The target was the protein component of ribonuclease P, the enzyme that trims precursor tRNAs, from an unclassified Candidatus Riflebacteria bacterium. The binder was a nanobody, and both chains are numbered sequentially as shown.

Target sequence: MSVGNPQDSGRATLRAHSEFQRVFKEGTRFFRDGLGFCVRKASGISFRFGLSVPRRFGNAVLRNRLRRRIKEVIRHSSVLPESAELVICVNRPCAQFTFASLQAVCEWAFARVTRMRVIEPVAA

Starting nanobody: QVQLVESGGGSVQAGGSLRLSCVASGDTERIFQMGWFRQAPGKEREGVAALSLFYPKTYYADSVKGRFTVSLDNAKNTVYLQMNSLKPEDTALYYCAAGLFEQGIGLSEKNYKYWGQGTQVTVSA

This is the structural model for those sequences.
């Protein structure tokens, strides 16, 4: 019997438009090596991610391949952050990424997100 | 950096239409959003319209909603501002602006790092 990875990327995705908007509106944003990252940290939430791969960076085949490769990086990563919602934005033509480059930049970003803190406000 | 070139300004009678264009060039990899701002003589520059390059979200000032449409031409990497039902109050110098991924979103001027030189729009009564 195969046991799914608890961090299975298929189970942990953002789905609704409003969920993406919340991360873009509330999240901390940073950029590296052709990928933008928008991160919402909050206590009590599980790790979830979303992908934005604009049409200007490739045809549907290339965009879907890139999505699958990013999901594969996430599926096999041992350093996924916790208590975060993360949107990964592709800012470079899809064909310019290798699996190794995606893995390196995503794992760097996951470590950065893990170091981010959420401090719940004490009453004002 | 990033260079922004506006075009499409001009003079038109009230009720008319104009379409502004903005082409971004240079190190555009980090651009997250594009927007249009305007400044009438003696007034502060104000946000008019903006769009995200990564998800379908547009922003409009209340004074232009329903009359102006911001759009992106993916094939030409060009942002447009379609201005319909123009009023004399729309007379201003219109600027294209680009915000970086690390900046905020929406119509606040502080969310934009790069600016064009502006294109004049004049609407006569």
């Amino acid at each position: 019997m195969s046991v799914g990875n608890p961090q299975d990327s298929g189970r942990a995705t953002l789905r609704a438009h409003s969920e993406f908007q919340r991360v873009f509106k509330e999240g901390t944003r940073f950029f590296r090596d052709g990928l933008g990252f928008c991160v919402r940290k909050a206590s009590g939430i599980s790790f979830r991610f979303g992908l934005s791969v604009p049409r200007r960076f490739g045809n549907a085949v290339l965009r879907n391949r890139l999505r699958r490769r990013i999901k594969e990086v996430i599926r096999h990563s041992s350093v996924l952050p916790e208590s975060a919602e993360l949107v990964i934005c592709v800012n470079r033509p899809c064909a310019q990424f290798t699996f190794a480059s995606l893995q390196a930049v995503c794992e760097w970003a996951f470590a950065r997100v893990t170091r981010m803190r959420v401090i719940e406000p004490v009453a004002a | 950096q990033v260079q922004l070139v506006e075009s499409g300004g001009g003079s038109v009678q009230a009720g008319g239409s104009l379409r502004l264009s903005c082409v971004a060039s240079g190190d555009t990899e980090r651009i997250f959003q594009m927007g249009w701002f305007r400044q009438a003589p003696g007034k502060e520059r104000e946000g008019v319209a903006a769009l995200s390059l990564f998800y379908p979200k547009t922003y409009y000032a209340d004074s232009v909603k329903g009359r102006f449409t911001v759009s992106l031409d993916n094939a030409k990497n060009t942002v447009y501002l379609q201005m319909n039902s123009l009023k004399p109050e729309d007379t201003a110098l219109y600027y294209c602006a680009a915000g970086l991924f690390e900046q905020g979103i929406g119509l606040s001027e502080k969310n934009y790092k790069y600016w064009g030189q502006g294109t004049q729009v004049t609407v006569s009564a």

The site on the target spanned a helix bearing His17, Phe20, Gln21, Phe24 and Lys25, and strands carrying Arg29 to Phe31, Gly36 to Cys38, Ser52, Cys89 and Val90. Pro54, Arg56, Asn91 and Arg92 also bordered it. All structures and outcomes here were computed, with effects judged by comparing predicted interfaces, and none was measured.

## Step 1: positions 29 and 101

What changing binder glutamate 29 to threonine and phenylalanine 101 to tyrosine did, basically, was reduce predicted binding. In CDR1, Glu29 had formed a salt bridge with target Arg92 and a backbone hydrogen bond to Asn91. In CDR3, Phe101 had rested against target Arg29, Phe30, Gly36, Phe37 and Cys89. The variant had no reliable pose, so neither edit could be singled out.

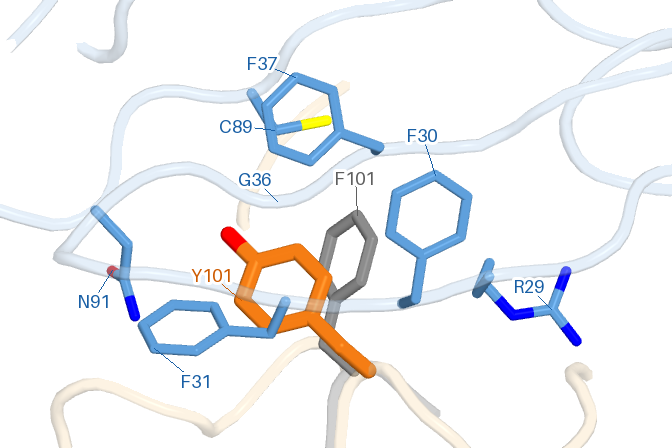
Phenylalanine 101 to tyrosine near target Arg29, Phe30 and Cys89, with the old side chain gray, the new one orange and target residues blue. Each close-up shows one of several predicted models, with close polar atoms joined by dashes; the description keeps to bonds found in a majority of the models.

## Step 2: position 101

The next variant carried only phenylalanine 101 to tyrosine; predicted affinity decreased relative to the running best. Its placement was again uncertain. Tyrosine adds just a hydroxyl, which may have been poorly accommodated on this largely nonpolar patch.

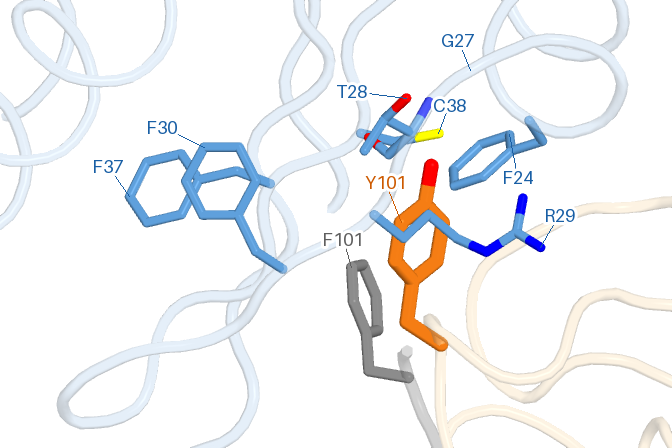
Phenylalanine 101 to tyrosine, overlaid on the earlier pose, with target Phe24, Arg29, Phe30 and Phe37.

## Step 3: positions 29 and 54

Against the target, glutamate 29 to leucine with phenylalanine 54 to isoleucine made for a far worse predicted binder. Binder Phe54, in CDR2, had touched target Pro54, Cys89 and Asn91 and made a backbone hydrogen bond to target Ser52. No dependable pose emerged. Leucine could not keep the salt bridge, but either edit might have contributed.

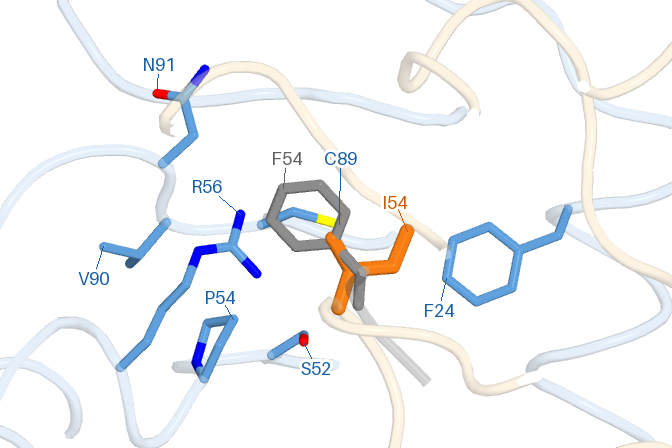
Phenylalanine 54 to isoleucine near target Ser52, Pro54, Cys89 and Asn91.

## Step 4: positions 29 and 56

Changing glutamate 29 to valine and proline 56 to serine sharply reduced predicted binding. Binder Pro56 had only grazed target His17, although its ring may have stiffened CDR2. The variant could not be placed with confidence, leaving lost charge and a looser loop as possible causes.

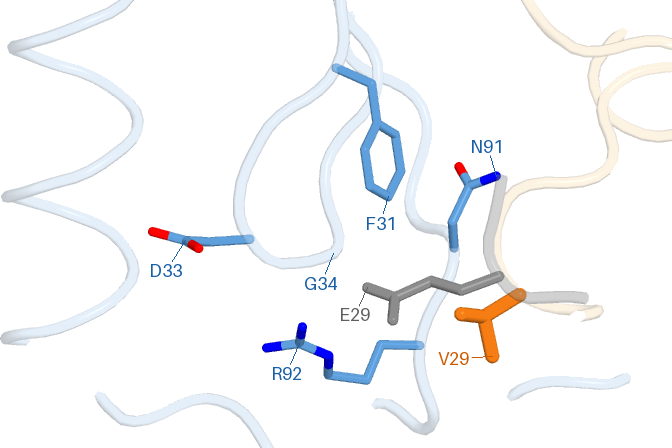
Glutamate 29 to valine, overlaid on the earlier pose, with target Phe31, Asn91 and Arg92.

## Step 5: position 101

With phenylalanine 101 to methionine on the binder, predicted affinity fell below the running best, and the pose was unresolved. Methionine is hydrophobic but flexible, so this patch of the target seemed to prefer a broad, flat ring.

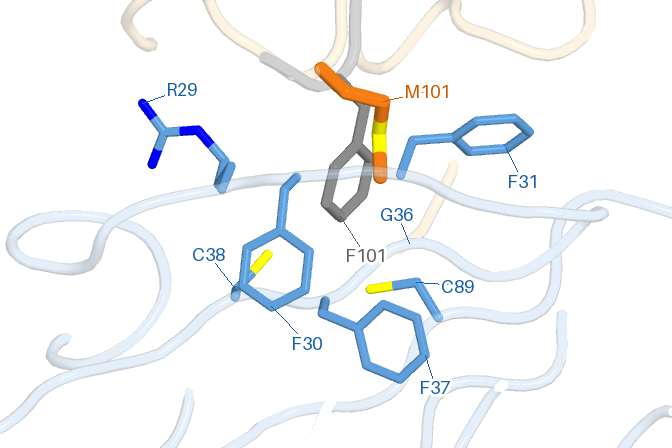
Phenylalanine 101 to methionine near target Arg29, Phe30, Phe37 and Cys89.

## Step 6: position 102

Glutamate 102 to phenylalanine made for a worse predicted binder. Glu102, in CDR3, had merely brushed target Arg29, Phe30 and Phe31, and the variant gave no trustworthy pose. The contacts did not explain the loss, though an acid may suit these basic surroundings.

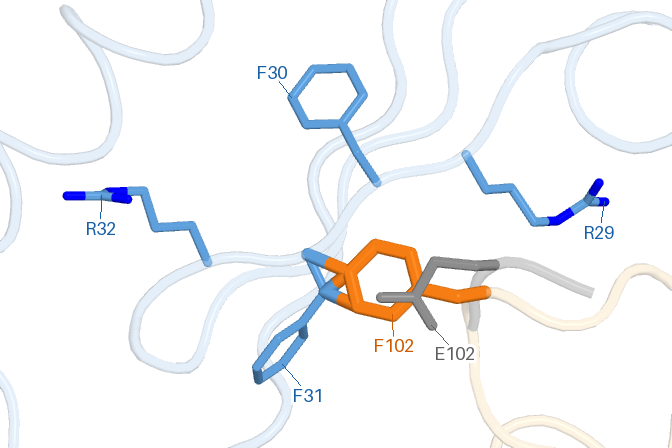
Glutamate 102 to phenylalanine near target Arg29, Phe30, Phe31 and Arg32.

## Step 7: position 54

What phenylalanine 54 to asparagine did was boost predicted binding. Asn54 gave up the ring's packing on target Pro54, Cys89 and Asn91, kept the backbone hydrogen bond to target Ser52, and added a bond to the backbone of target Val90. A small amide apparently suited the available backbone groups better than a ring. This became the running best.

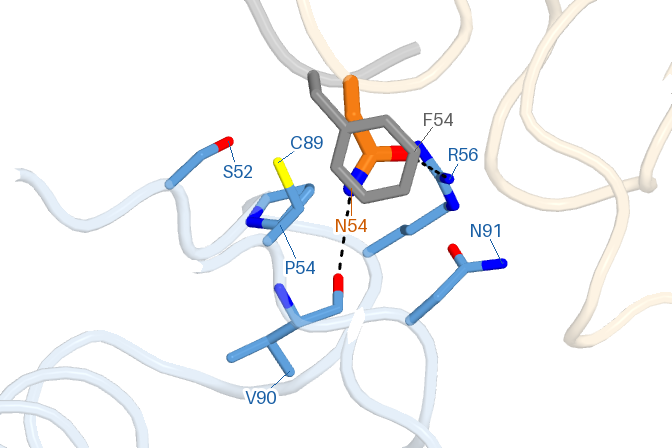
Phenylalanine 54 to asparagine near target Ser52, Val90 and Asn91.

## Step 8: position 105

This variant had isoleucine 105 to arginine in CDR3; predicted affinity roughly matched the running best. Ile105 had no lasting contact in that design. Arg105 lay against target Arg29, bringing like charges together, so added packing and repulsion may have cancelled. The edit was not kept.

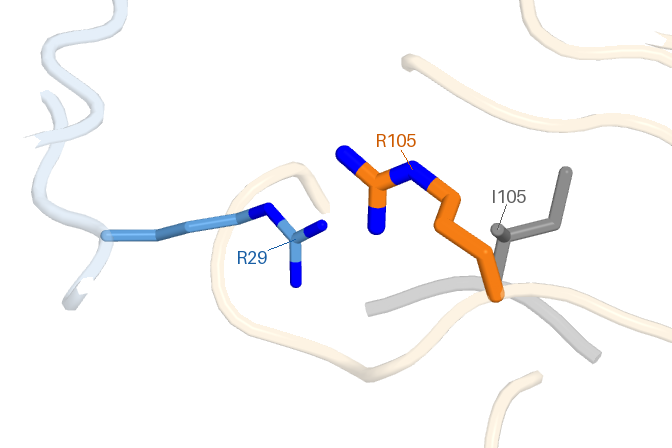
Isoleucine 105 to arginine beside target Arg29.

## Step 9: positions 29 and 104

Against the target, glutamate 29 to glutamine with glycine 104 to tyrosine made for a much worse predicted binder, with no settled pose. Glutamine lacked the charge that had paired with target Arg92. Tyrosine added bulk where binder Gly104 had only skimmed target Arg29. The two effects could not be separated.

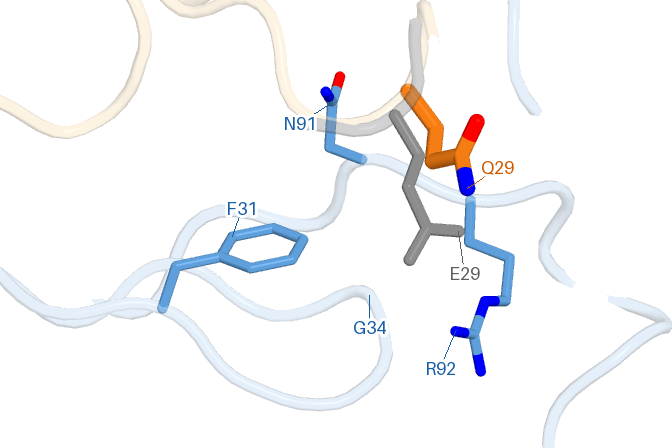
Glutamate 29 to glutamine, overlaid on the earlier pose, with target Phe31, Asn91 and Arg92.

## Step 10: position 55

Tyrosine 55 to methionine basically left predicted binding as it was. Binder Tyr55 had lain along target His17, Phe20, Gln21 and Phe24, hydrogen bonding to the Gln21 backbone. Met55 kept only the Phe24 contact, while binder Phe101 gained a backbone bond to target Arg29, perhaps compensating. Tyrosine stayed.

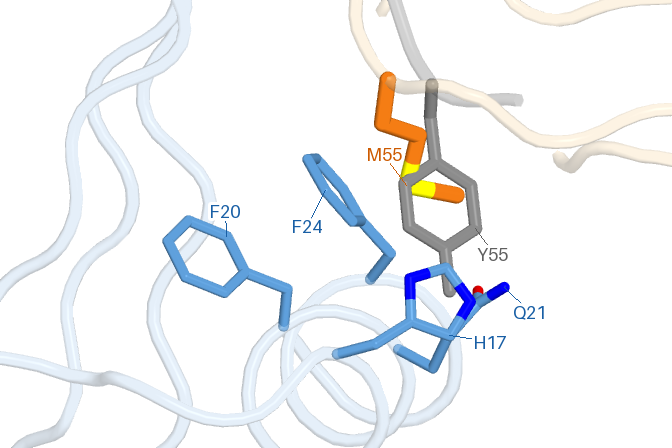
Tyrosine 55 to methionine near target His17, Phe20, Gln21 and Phe24.

## Step 11: position 57

With lysine 57 to serine in CDR2, predicted affinity increased relative to the running best. Lys57 had made no persistent contact, whereas Ser57 hydrogen bonded to target Gln21. Binder Asn54 also gained a bond to target Ser52. The short hydroxyl side chain probably fitted the helix better, and shedding a positive charge may have helped. The edit was carried forward.

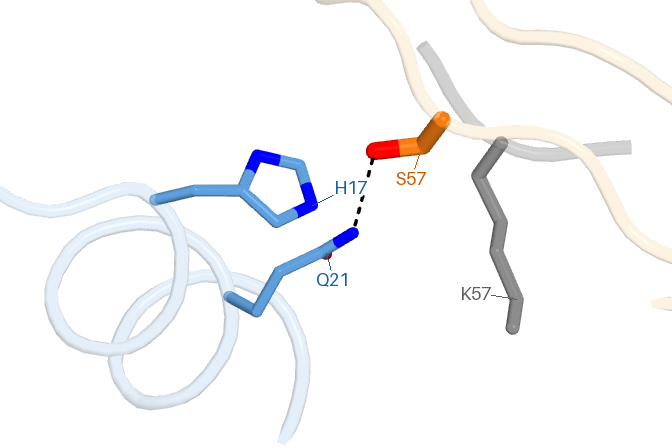
Lysine 57 to serine near target His17 and Gln21.

## Step 12: positions 55 and 56

Tyrosine 55 to arginine with proline 56 to leucine made for a worse predicted binder. Arg55 held none of the tyrosine's helix contacts, while Leu56 reached target Phe24. Binder Phe32 shifted from target Phe31 and Asn91 to Phe24, and binder Asn54 lost its backbone bond to target Ser52. The binder seemed to have settled differently, at a net cost.

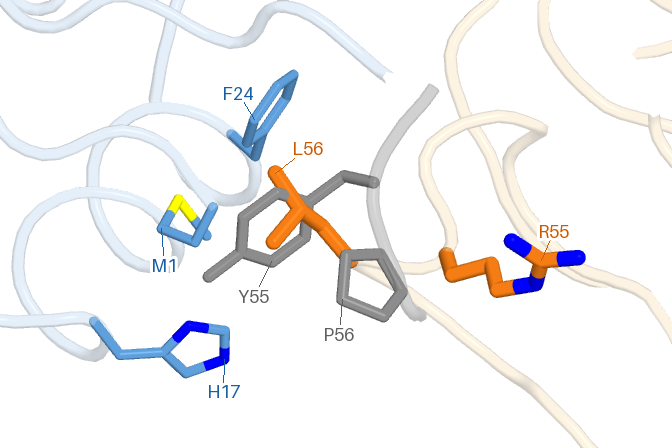
Tyrosine 55 to arginine and proline 56 to leucine near target His17 and Phe24, with the old binder overlaid on the new pose.

## Step 13: positions 56 and 57

What proline 56 to phenylalanine and serine 57 to glycine did together was reduce predicted binding. Binder Phe56 met target Phe24, but Gly57 lost the hydrogen bond to target Gln21. The new packing apparently did not repay that loss or a possibly more flexible loop.

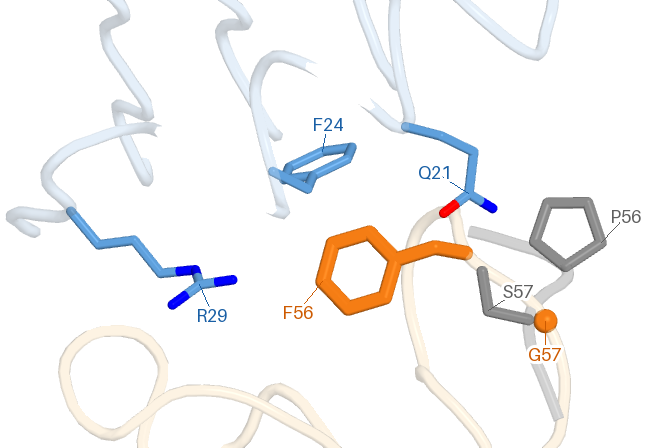
Proline 56 to phenylalanine and serine 57 to glycine near target Gln21 and Phe24, with the old binder overlaid on the new pose.

## Step 14: positions 52 and 101

The binder received serine 52 to tyrosine and phenylalanine 101 to tryptophan; predicted affinity rose above the running best. Binder Ser52 had lacked a stable contact, but Tyr52 leaned on target Phe24. Trp101 covered most of the old patch, traded target Phe30 for Asn91, and made a backbone bond to target Arg29.

Binder Phe32 moved from target Phe31 and Asn91 to Phe24 and Arg29, and binder Asn54 bonded to target Asn91 as binder Ile31 let go of it. Wider aromatic coverage plausibly helped, though neither edit was tested alone. Both were kept.

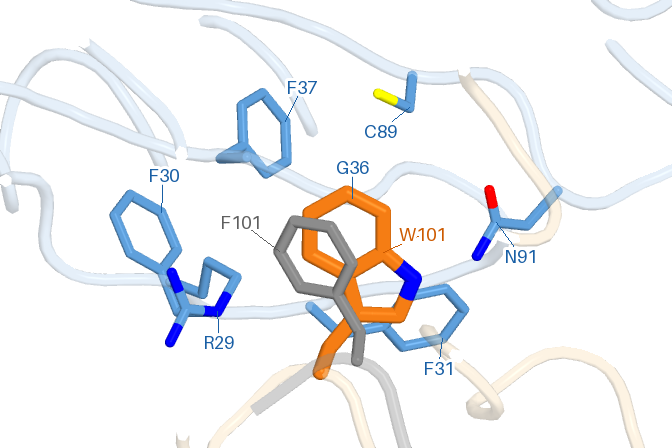
Phenylalanine 101 to tryptophan near target Arg29, Phe31, Phe37, Cys89 and Asn91.

## Step 15: positions 103 and 105

Against the target, glutamine 103 to asparagine with isoleucine 105 to arginine made for a far worse predicted binder. Asn103 retained the backbone bond to target Arg29. Arg105 touched target Lys25, as isoleucine now did, and added bonds to the backbone of target Phe24, Lys25 and Gly27. However, it sat near the positive target Arg29, and binder Asn54 lost contact with target Pro54. Arg105 alone had been neutral in step 8, so the contacts did not explain so large a drop.

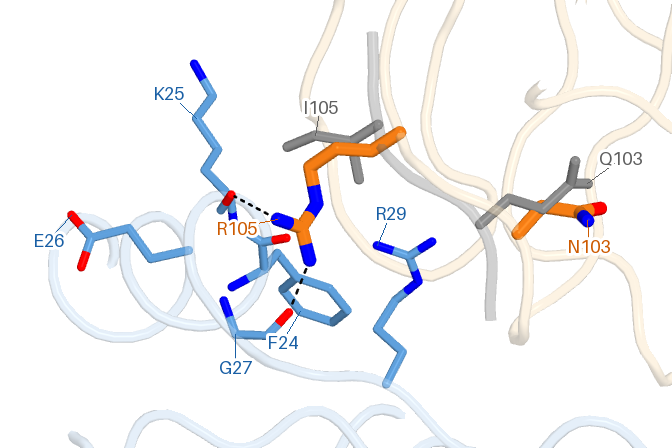
Isoleucine 105 to arginine and glutamine 103 to asparagine near target Phe24, Lys25, Gly27 and Arg29.

## Step 16: position 53

Leucine 53 to arginine, in CDR2, reduced predicted binding. Leu53 had made a backbone hydrogen bond to target Arg56; Arg53 lost it and put a like charge nearby. Binder framework residue Asn74 picked up contacts with that target arginine, while binder Asn54 slipped off target Pro54. Repulsion was a likely cause.

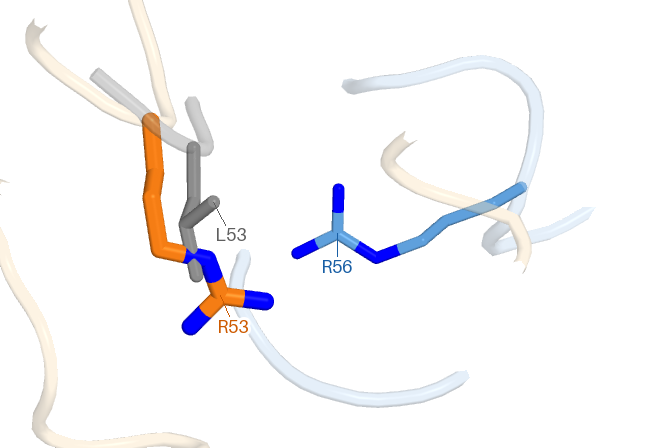
Leucine 53 to arginine beside target Arg56.

## What the predictions favored

The best design came from step 14 and carried serine 52 to tyrosine, phenylalanine 54 to asparagine, lysine 57 to serine and phenylalanine 101 to tryptophan. Its modelled interface was confident, and its predicted binding was far better than the start's.

Final nanobody: QVQLVESGGGSVQAGGSLRLSCVASGDTERIFQMGWFRQAPGKEREGVAALYLNYPSTYYADSVKGRFTVSLDNAKNTVYLQMNSLKPEDTALYYCAAGLWEQGIGLSEKNYKYWGQGTQVTVSA

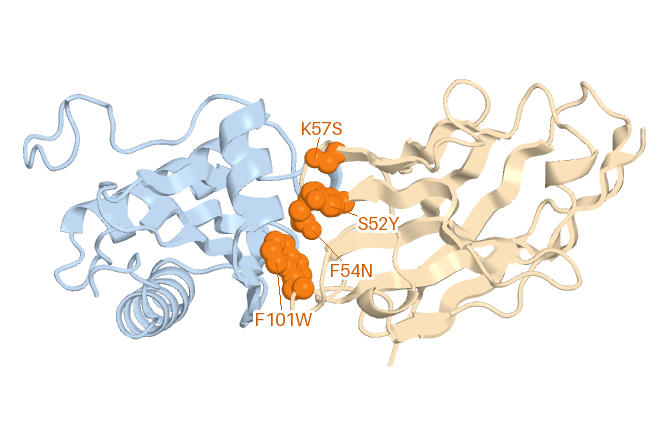
The whole final complex, with the target pale blue, the binder pale orange and side chains differing from the start as orange spheres.

The predictions favored aromatic cover on the target's nonpolar patches: binder Trp101 on the strands around Phe31, Phe37 and Cys89, and binder Phe32, Tyr52 and Tyr55 around target Phe24. Methionine was tolerated at 55, but both methionine and tyrosine fared worse than phenylalanine at 101.

The clearest single gains came from small polar side chains, with binder Asn54 bonding to the target's Val90 backbone and binder Ser57 to target Gln21. An acid at binder 29, facing target Arg92, looked worth keeping, as did Pro56, although each was replaced only alongside other edits. The predictions argued against a ring at binder 102 and against arginine at binder 53, beside target Arg56. Arginine at binder 105, near target Arg29, brought no benefit even when it made extra contacts.